Fitting a nanobody to a GCN5-like N-acetyltransferase

A surface that mixes charged side chains, hydrophobic patches and exposed backbone poses a chemical problem: a binder has to cover the greasy parts while replacing the hydrogen bonds that the polar parts make with water. Here that surface belongs to a GCN5-like N-acetyltransferase from Burkholderiales, and the binder is a nanobody. All structures and outcomes below are predictions from a model, untested by experiment.

Target sequence: MATCCDVFCVLGSERERMTVLMLRPPVAADYAAVATWIPDAAACVRWAGPQLAYPFDAGALPQLLAVEHGASYALCGAHGALLGFGQYRLRQPGTAHLCRIIVAPEARGQGMGKALCRLLIDEASRATAADAVTLRVYRDNLAAYALYLELGFVPTDEEADAEALMMKLTLKA

Starting nanobody: DVQLQESGGGLVQAGGSLRLSCAASGSIFDFSWLGWWRQAPGKEREFVARILLTGYTKLADSVKGRFTISIDSAENTLALQMNRLKPEDTAVYYCFAKSGNEYWGQGTQVTVSS

Backbone model:
């Protein structure tokens, strides 16, 4: 099995040790772990949208989270530790959409969200030939918004509402 | 404070090759993607090639099969190998990097004589 990314620096300095992070298809144990990361109905709506009922059966998550014209991924470290989860789906020809992005609670604040998004952007572009990537972010999630700005996403007027923004990264100017 | 500097441009006969390099003052792995653009006299700047950090590339149709974009992580450089050059490839070539900001090099002239 070929790895998606054999070497990927999640730290910004050549002097720091590189942590090899990769995406792989999720297995049942990954979904079970992800289910434990969702503590209540409000968190579930923010992560997966209002169409995913809470409480949910962790064994049903693969079906409940199924995306048409897309894929689900587990973010794993060099030793196989599950660090996060996310999806892409084709939004329209040339544009992929990232969704249901979440980092394991114990891995938060360590750059895993940025690494997960960068890997999802690359994989979505590879799989769909997209030249643009979109995502939604809650307006009050200032940390995620700043992270997406650092990656080059900019807010758009598309599908914005009182609680959330659509943001877009172009991969071809 | 990120600086991009191109090198490797020059005059070459049609059918020849050139290799452009772009050095970055910070780690090239801090960007979301990197690429090359070019601008011929009197024309708009046009896309040539891009590379994502995992090594996945895209090239403009006009250069597919002739140009190759790559990253040299040891040298912290972005490269463009240009083979089977044509007079219509004559342009100033710009290194580009995308993150929260857009960074452009100053450009390097490539001139392909017939």
């Amino acid at each position: 099995m070929a790895t998606c990314c054999d070497v990927f620096c999640v730290l910004g300095s050549e002097r720091e040790r590189m942590t090899v992070l990769m995406l792989r298809p999720p297995v049942a144990a990954d979904y079970a772990a992800v289910a434990t990361w969702i503590p209540d109905a409000a968190a579930c709506v923010r992560w997966a949208g209002p169409q995913l009922a809470y409480p949910f059966d962790a064994g049903a998550l693969p079906q409940l989270l199924a995306v048409e014209h897309g894929a689900s991924y587990a973010l794993c470290g060099a030793h196989g530790a599950l660090l996060g989860f996310g999806q892409y789906r084709l939004r329209q020809p040339g544009t992929a959409h990232l969704c249901r992005i979440i980092v394991a609670p114990e891995a938060r604040g360590q750059g895993m969200g940025k690494a997960l998004c960068r890997l999802l952007i690359d994989e979505a572009s590879r799989a769909t030939a997209a030249d643009a990537v979109t995502l939604r972010v809650y307006r009050d999630n200032l940390a995620a918004y700043a992270l997406y700005l650092e990656l080059g996403f900019v807010p758009t007027d598309e599908e914005a509402d009182a609680e959330a923004l659509m943001m877009k990264l172009t991969l071809k100017a | 404070d990120v600086q991009l500097q191109e090198s490797g441009g020059g005059l070459v006969q049609a059918g020849g090759s050139l290799r452009l390099s772009c050095a970055a003052s910070g780690s090239i792995f801090d960007f979301s993607w990197l690429g090359w653009w070019r601008q011929a006299p009197g024309k708009e700047r046009e896309f040539v090639a891009r590379i994502l950090l995992t090594g996945y590339t895209k090239l403009a149709d006009s250069v597919k099969g002739r140009f190759t974009i790559s990253i040299d992580s040891a040298e912290n450089t972005l490269a463009l190998q240009m083979n089977r050059l044509k007079p219509e490839d004559t342009a100033v070539y710009y290194c580009f990097a995308k993150s929260g900001n857009e960074y452009w090099g100053q450009g390097t002239q490539v001139t392909v004589s017939s």

Numbering is sequential along each chain and follows no antibody scheme. Each candidate makes changes to the parent sequence, meaning the best nanobody so far.

Problem 1. How does Leu52→Phe/Ser99→Asn compare with the start?

Solution. It ranks far worse. Leu52 in CDR2 rests against target Asp122 and Leu171, and Ser99 in CDR3 bonds backbone to backbone with target Gly152. The candidate cannot be placed reliably, so its contacts are unknown. The ring may crowd the site, but either change could be responsible.

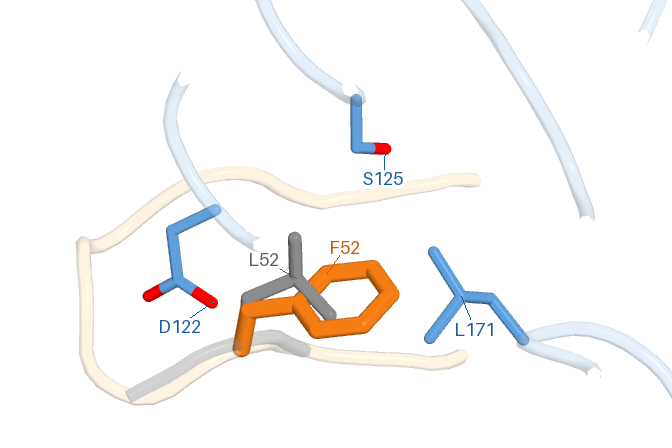
Leu52→Phe on the parent's pose, with the old side chain gray, the new one orange and target Asp122, Ser125 and Leu171 blue. The close-ups each come from a single predicted structure, whose polar contacts are dashed; only those that persist from model to model count as bonds in the text.

Problem 2. What does Leu52→Gly/Thr54→Ser/Tyr56→Glu do in CDR2?

Solution. The set is predicted to be strongly deleterious. Thr54 touches target Cys5 and hydrogen-bonds to target Asp122, while Tyr56 lies against target Ser125 and Arg126. No dependable pose emerges, plausibly because all three changes remove nonpolar surface.

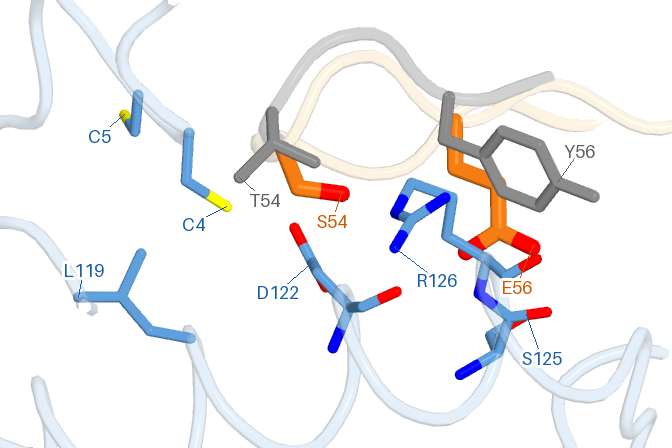
Thr54→Ser/Tyr56→Glu on the parent's pose, near target Cys5, Asp122 and Arg126.

Problem 3. Where does Asp30→Lys/Thr54→Asn rank?

Solution. Far below the parent sequence, with no settled placement. Asp30 in CDR1 only grazes target Arg118, whereas Thr54 bonds to target Asp122 through both backbone and side chain. Lysine may repel the arginine, and asparagine may miss the threonine's bonding geometry.

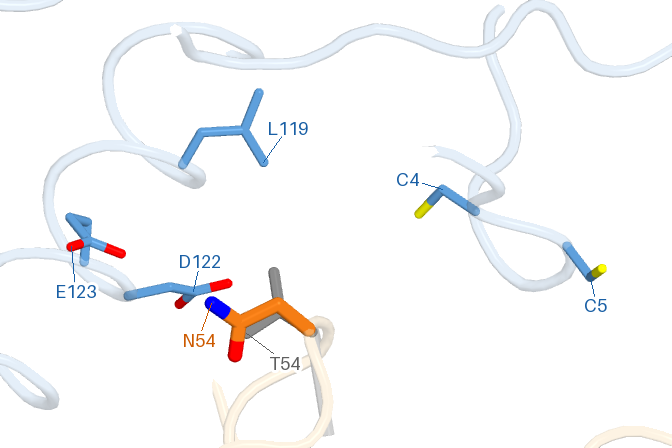
Thr54→Asn beside target Cys5, Leu119 and Asp122.

Problem 4. What follows from Arg50→Leu/Gly100→Leu?

Solution. The ranking drops steeply, and the pose becomes uncertain. Arg50 in CDR2 forms a salt bridge with target Asp131 and bonds to the backbone of target Leu171; a leucine side chain can do neither. Bulk at Gly100 may also disturb its backbone bond to target Glu150.

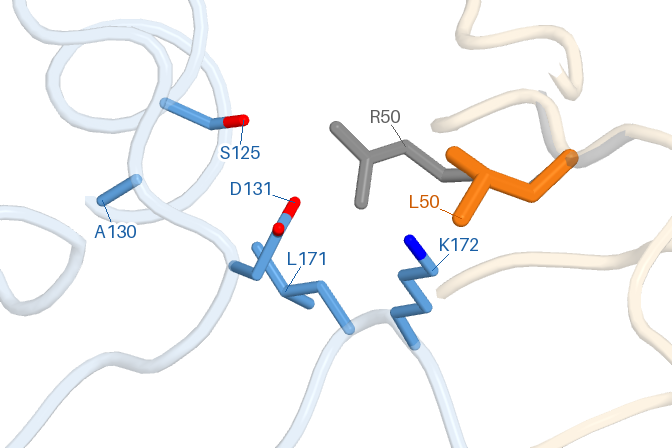
Arg50→Leu on the parent's pose, near target Asp131 and Leu171.

Problem 5. Does Leu52→Ala/Thr54→Lys help or hurt?

Solution. It is predicted to hurt badly. Both original residues meet target Asp122. Although lysine could in principle pair with that acid, no reliable complex appears. Its length may be awkward here, or alanine may give up too much packing.

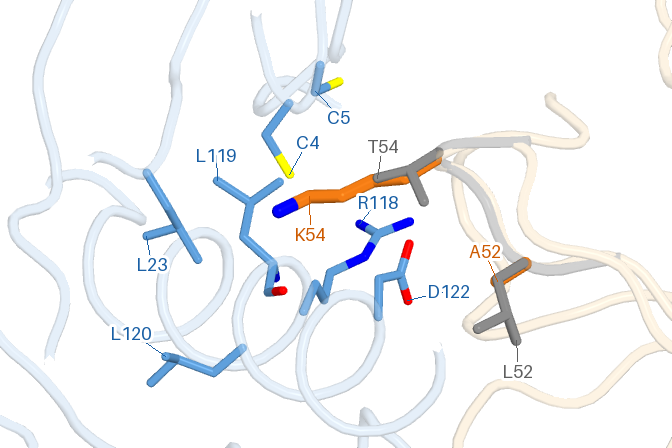
Leu52→Ala/Thr54→Lys on the parent's pose, near target Cys5, Arg118 and Asp122.

Problem 6. How does Leu53→Phe/Tyr56→Thr/Ser99→Thr fare?

Solution. It ranks better and becomes the parent sequence. Phe53 keeps leucine's contact with target Arg118 and also reaches target Phe8. Thr56 still touches target Arg126 but trades packing against target Ser125 for a hydrogen bond to target Asp122. Thr99 bonds to the target backbone at Glu150 instead of Gly152. Binder Trp33 and Phe96 also gain packing against the target's C-terminal end. This candidate alone cannot apportion the credit.

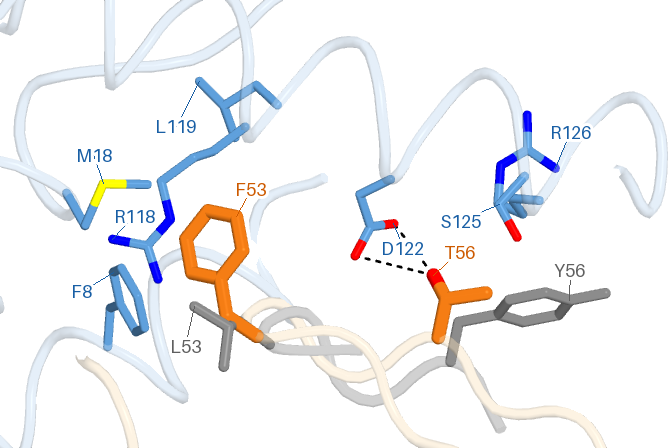
Leu53→Phe/Tyr56→Thr beside target Phe8, Arg118, Asp122 and Arg126.

Problem 7. What is the effect of Thr56→Tyr/Thr99→Ser?

Solution. The pair is predicted to be beneficial and is carried forward. Tyr56 again covers target Ser125 and Arg126, and Ser99 recovers its backbone bond to target Gly152. Only Leu53→Phe now differs from the start, which isolates it as favorable. Its flat ring may suit target Arg118, a contact that persists while the one with target Phe8 does not.

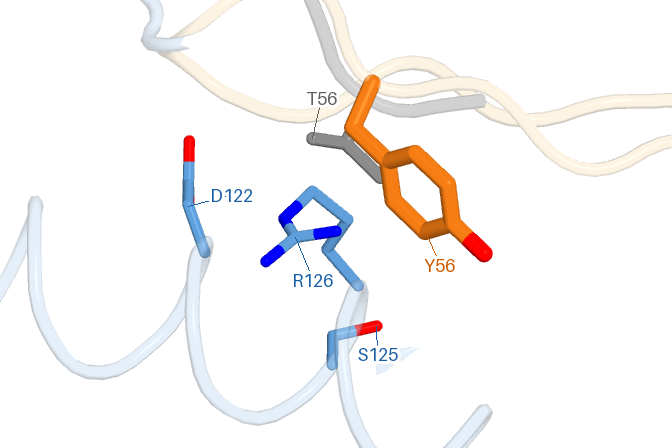
Thr56→Tyr beside target Asp122, Ser125 and Arg126.

Problem 8. Where does Arg50→His/Leu52→Tyr/Tyr56→Glu stand?

Solution. It ranks far worse and lacks a trustworthy pose. Histidine, shorter and mostly neutral, probably cannot reproduce arginine's links to target Ser125, Asp131 and Leu171. Crowding at binder position 52 and loss of the ring at 56 may contribute.

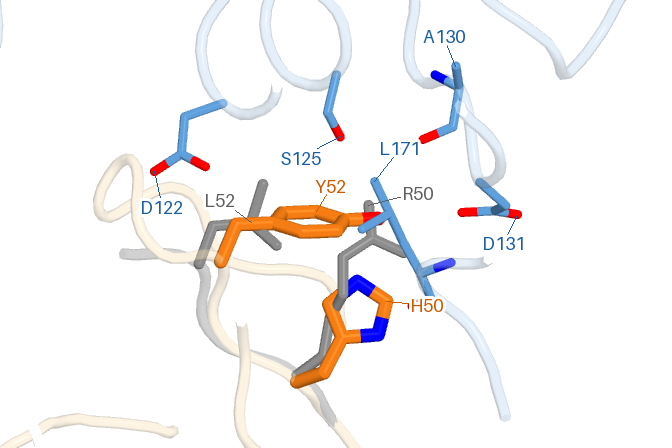
Arg50→His/Leu52→Tyr on the parent's pose, near target Asp122, Asp131 and Leu171.

Problem 9. What does Phe29→Gln/Asp30→Pro do in CDR1?

Solution. The prediction is strongly deleterious, with no clear docking arrangement. Phe29 bonds to target Arg118 through its backbone, which glutamine could also do. Proline next door may reshape the loop, or the loop may need the aromatic ring for support.

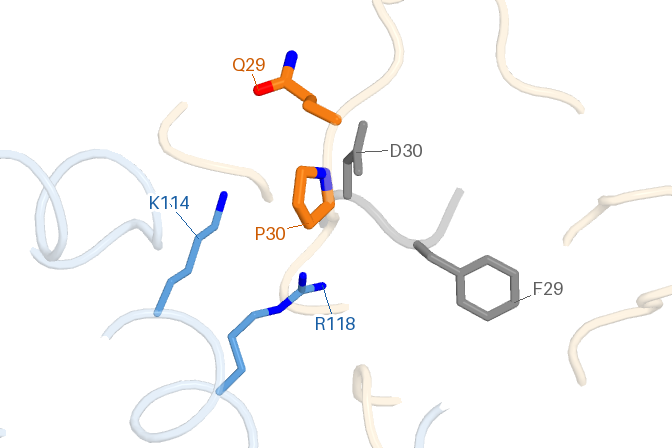
Phe29→Gln/Asp30→Pro on the parent's pose, near target Lys114 and Arg118.

Problem 10. How does Tyr56→Glu/Gly100→Tyr compare?

Solution. Much worse, and its placement is unresolved. Glutamate might attract target Arg126 but lacks the ring that lay against it. Tyrosine may not fit where Gly100 meets the backbone of target Glu150.

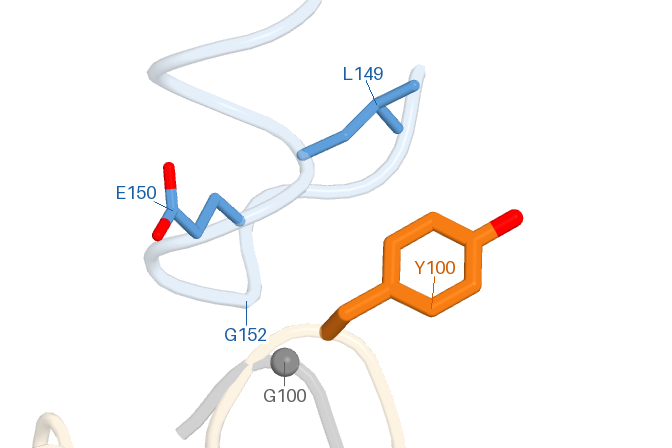
Gly100→Tyr beside target Leu149, Glu150 and Gly152.

Problem 11. What comes of Ser32→Arg/Leu52→Ala/Phe53→Leu?

Solution. This candidate falls far behind, without a credible pose. The small Ser32 bonds to the backbone of target Leu151, where arginine may be too large. The other changes shorten a side chain touching target Asp122 and undo the favorable Phe53.

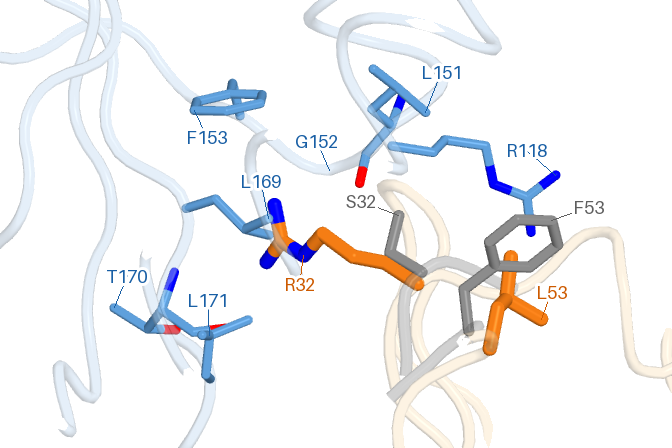
Ser32→Arg/Phe53→Leu on the parent's pose, near target Arg118, Leu151 and Leu169.

Problem 12. Does Phe29→Trp/Ser32→Thr help or hurt?

Solution. It ranks better, and both changes enter the parent sequence. Trp29 keeps the backbone bond to target Arg118, and Thr32 keeps the bond to target Leu151. These unchanged contacts do not explain the gain, and neither change is tested alone.

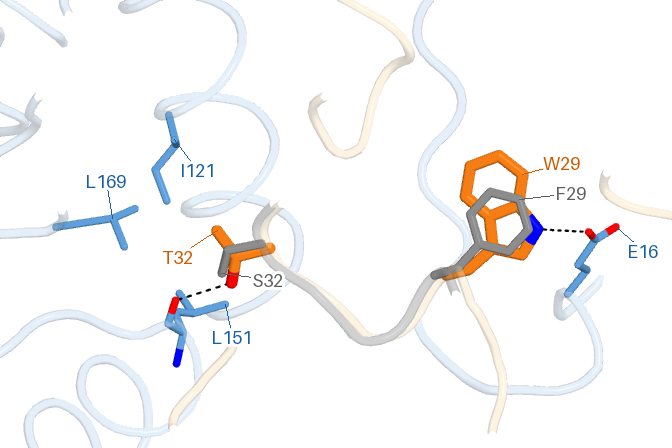
Phe29→Trp/Ser32→Thr beside target Glu16, Ile121, Leu151 and Leu169.

Problem 13. How does Trp33→Val/Phe53→Ala fare?

Solution. It is predicted to be highly deleterious. Val33 still touches target Leu171 but loses tryptophan's packing against target Lys172 and its bond to the backbone of target Thr170. Ala53 retains a backbone bond to target Asp122 but no longer touches target Arg118. Binder Arg50 and Lys98 also shift partners. The missing rings are the likely cause, in unknown proportions.

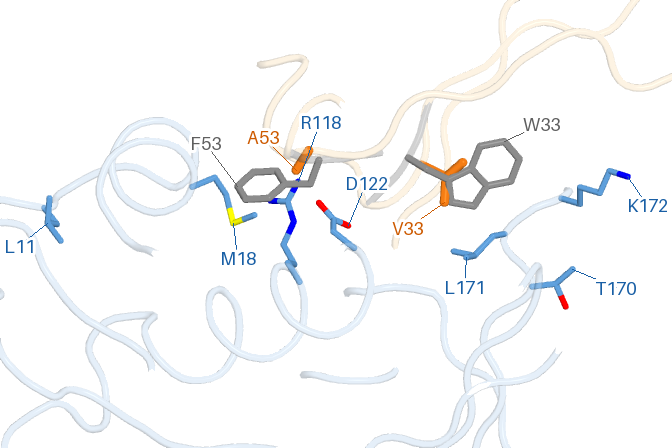
Trp33→Val/Phe53→Ala beside target Arg118, Asp122, Thr170, Leu171 and Lys172.

Problem 14. Where does Arg50→Ile/Tyr56→Met rank?

Solution. Far lower, with no convincing complex. Isoleucine cannot form the salt bridge to target Asp131, and flexible methionine may cover target Ser125 and Arg126 less well than a ring does.

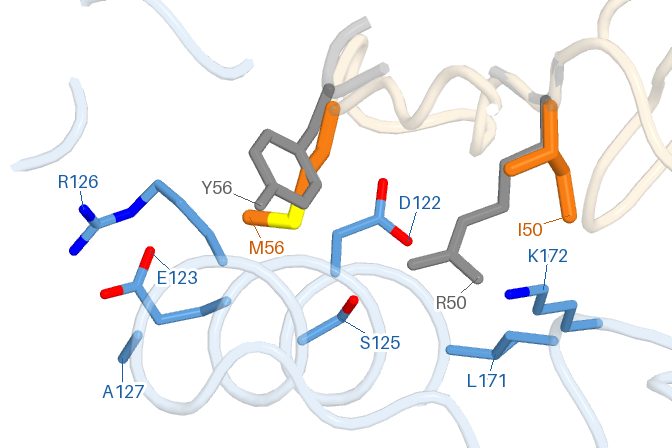
Arg50→Ile/Tyr56→Met on the parent's pose, near target Ser125, Arg126 and Leu171.

Problem 15. What is the effect of Gly26→Asn/Asp30→Glu/Arg50→Glu?

Solution. The set ranks far worse and leaves the pose undetermined. Gly26 has no consistent target contact, and Asp30 only brushes target Ser13 and Arg118. Suspicion therefore falls on Glu50, which would face the like charge of target Asp131, though that change is not isolated.

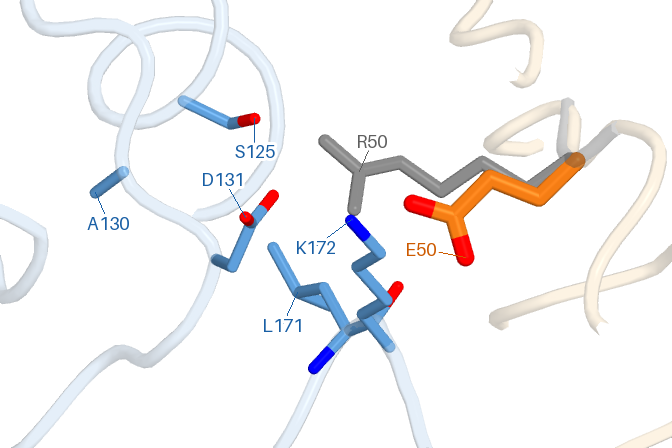
Arg50→Glu on the parent's pose, near target Ser125, Asp131 and Leu171.

The best design overall is candidate 12, carrying Phe29→Trp/Ser32→Thr/Leu53→Phe. It ranks far better than the start, and its interface is predicted with moderate confidence.

Final nanobody: DVQLQESGGGLVQAGGSLRLSCAASGSIWDFTWLGWWRQAPGKEREFVARILFTGYTKLADSVKGRFTISIDSAENTLALQMNRLKPEDTAVYYCFAKSGNEYWGQGTQVTVSS

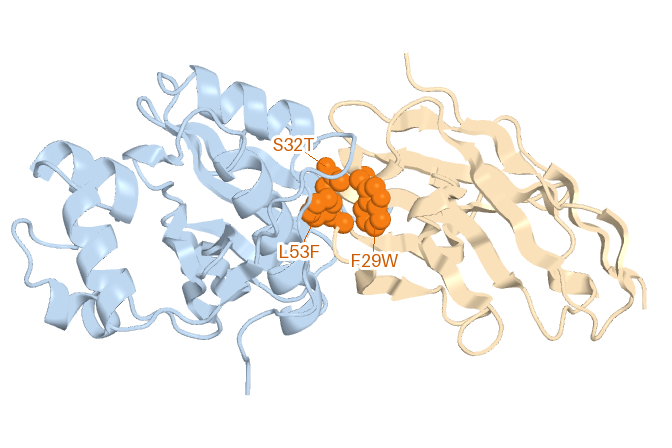
The final complex, with the target pale blue, the binder pale orange and side chains that differ from the start as orange spheres.

For this target, the predictions favor a CDR2 with a long cation, Arg50, reaching target Asp131, and with compact Leu52 and hydroxyl-bearing Thr54 meeting target Asp122. They also favor aromatic rings against the target's basic residues: Phe53 on Arg118, Tyr56 on Arg126 and Trp33 on Lys172. Binder Trp29 contributes a backbone bond, while the small Thr32, Ser99 and Gly100 bond to the target backbone from Glu150 to Gly152.

The predictions disfavor candidates that remove the charge at binder position 50, resize Leu52, replace Thr54, strip the rings or put bulk at 32 or 100. Because those changes come in groups, each warning is an inference; only Phe53 has individual support.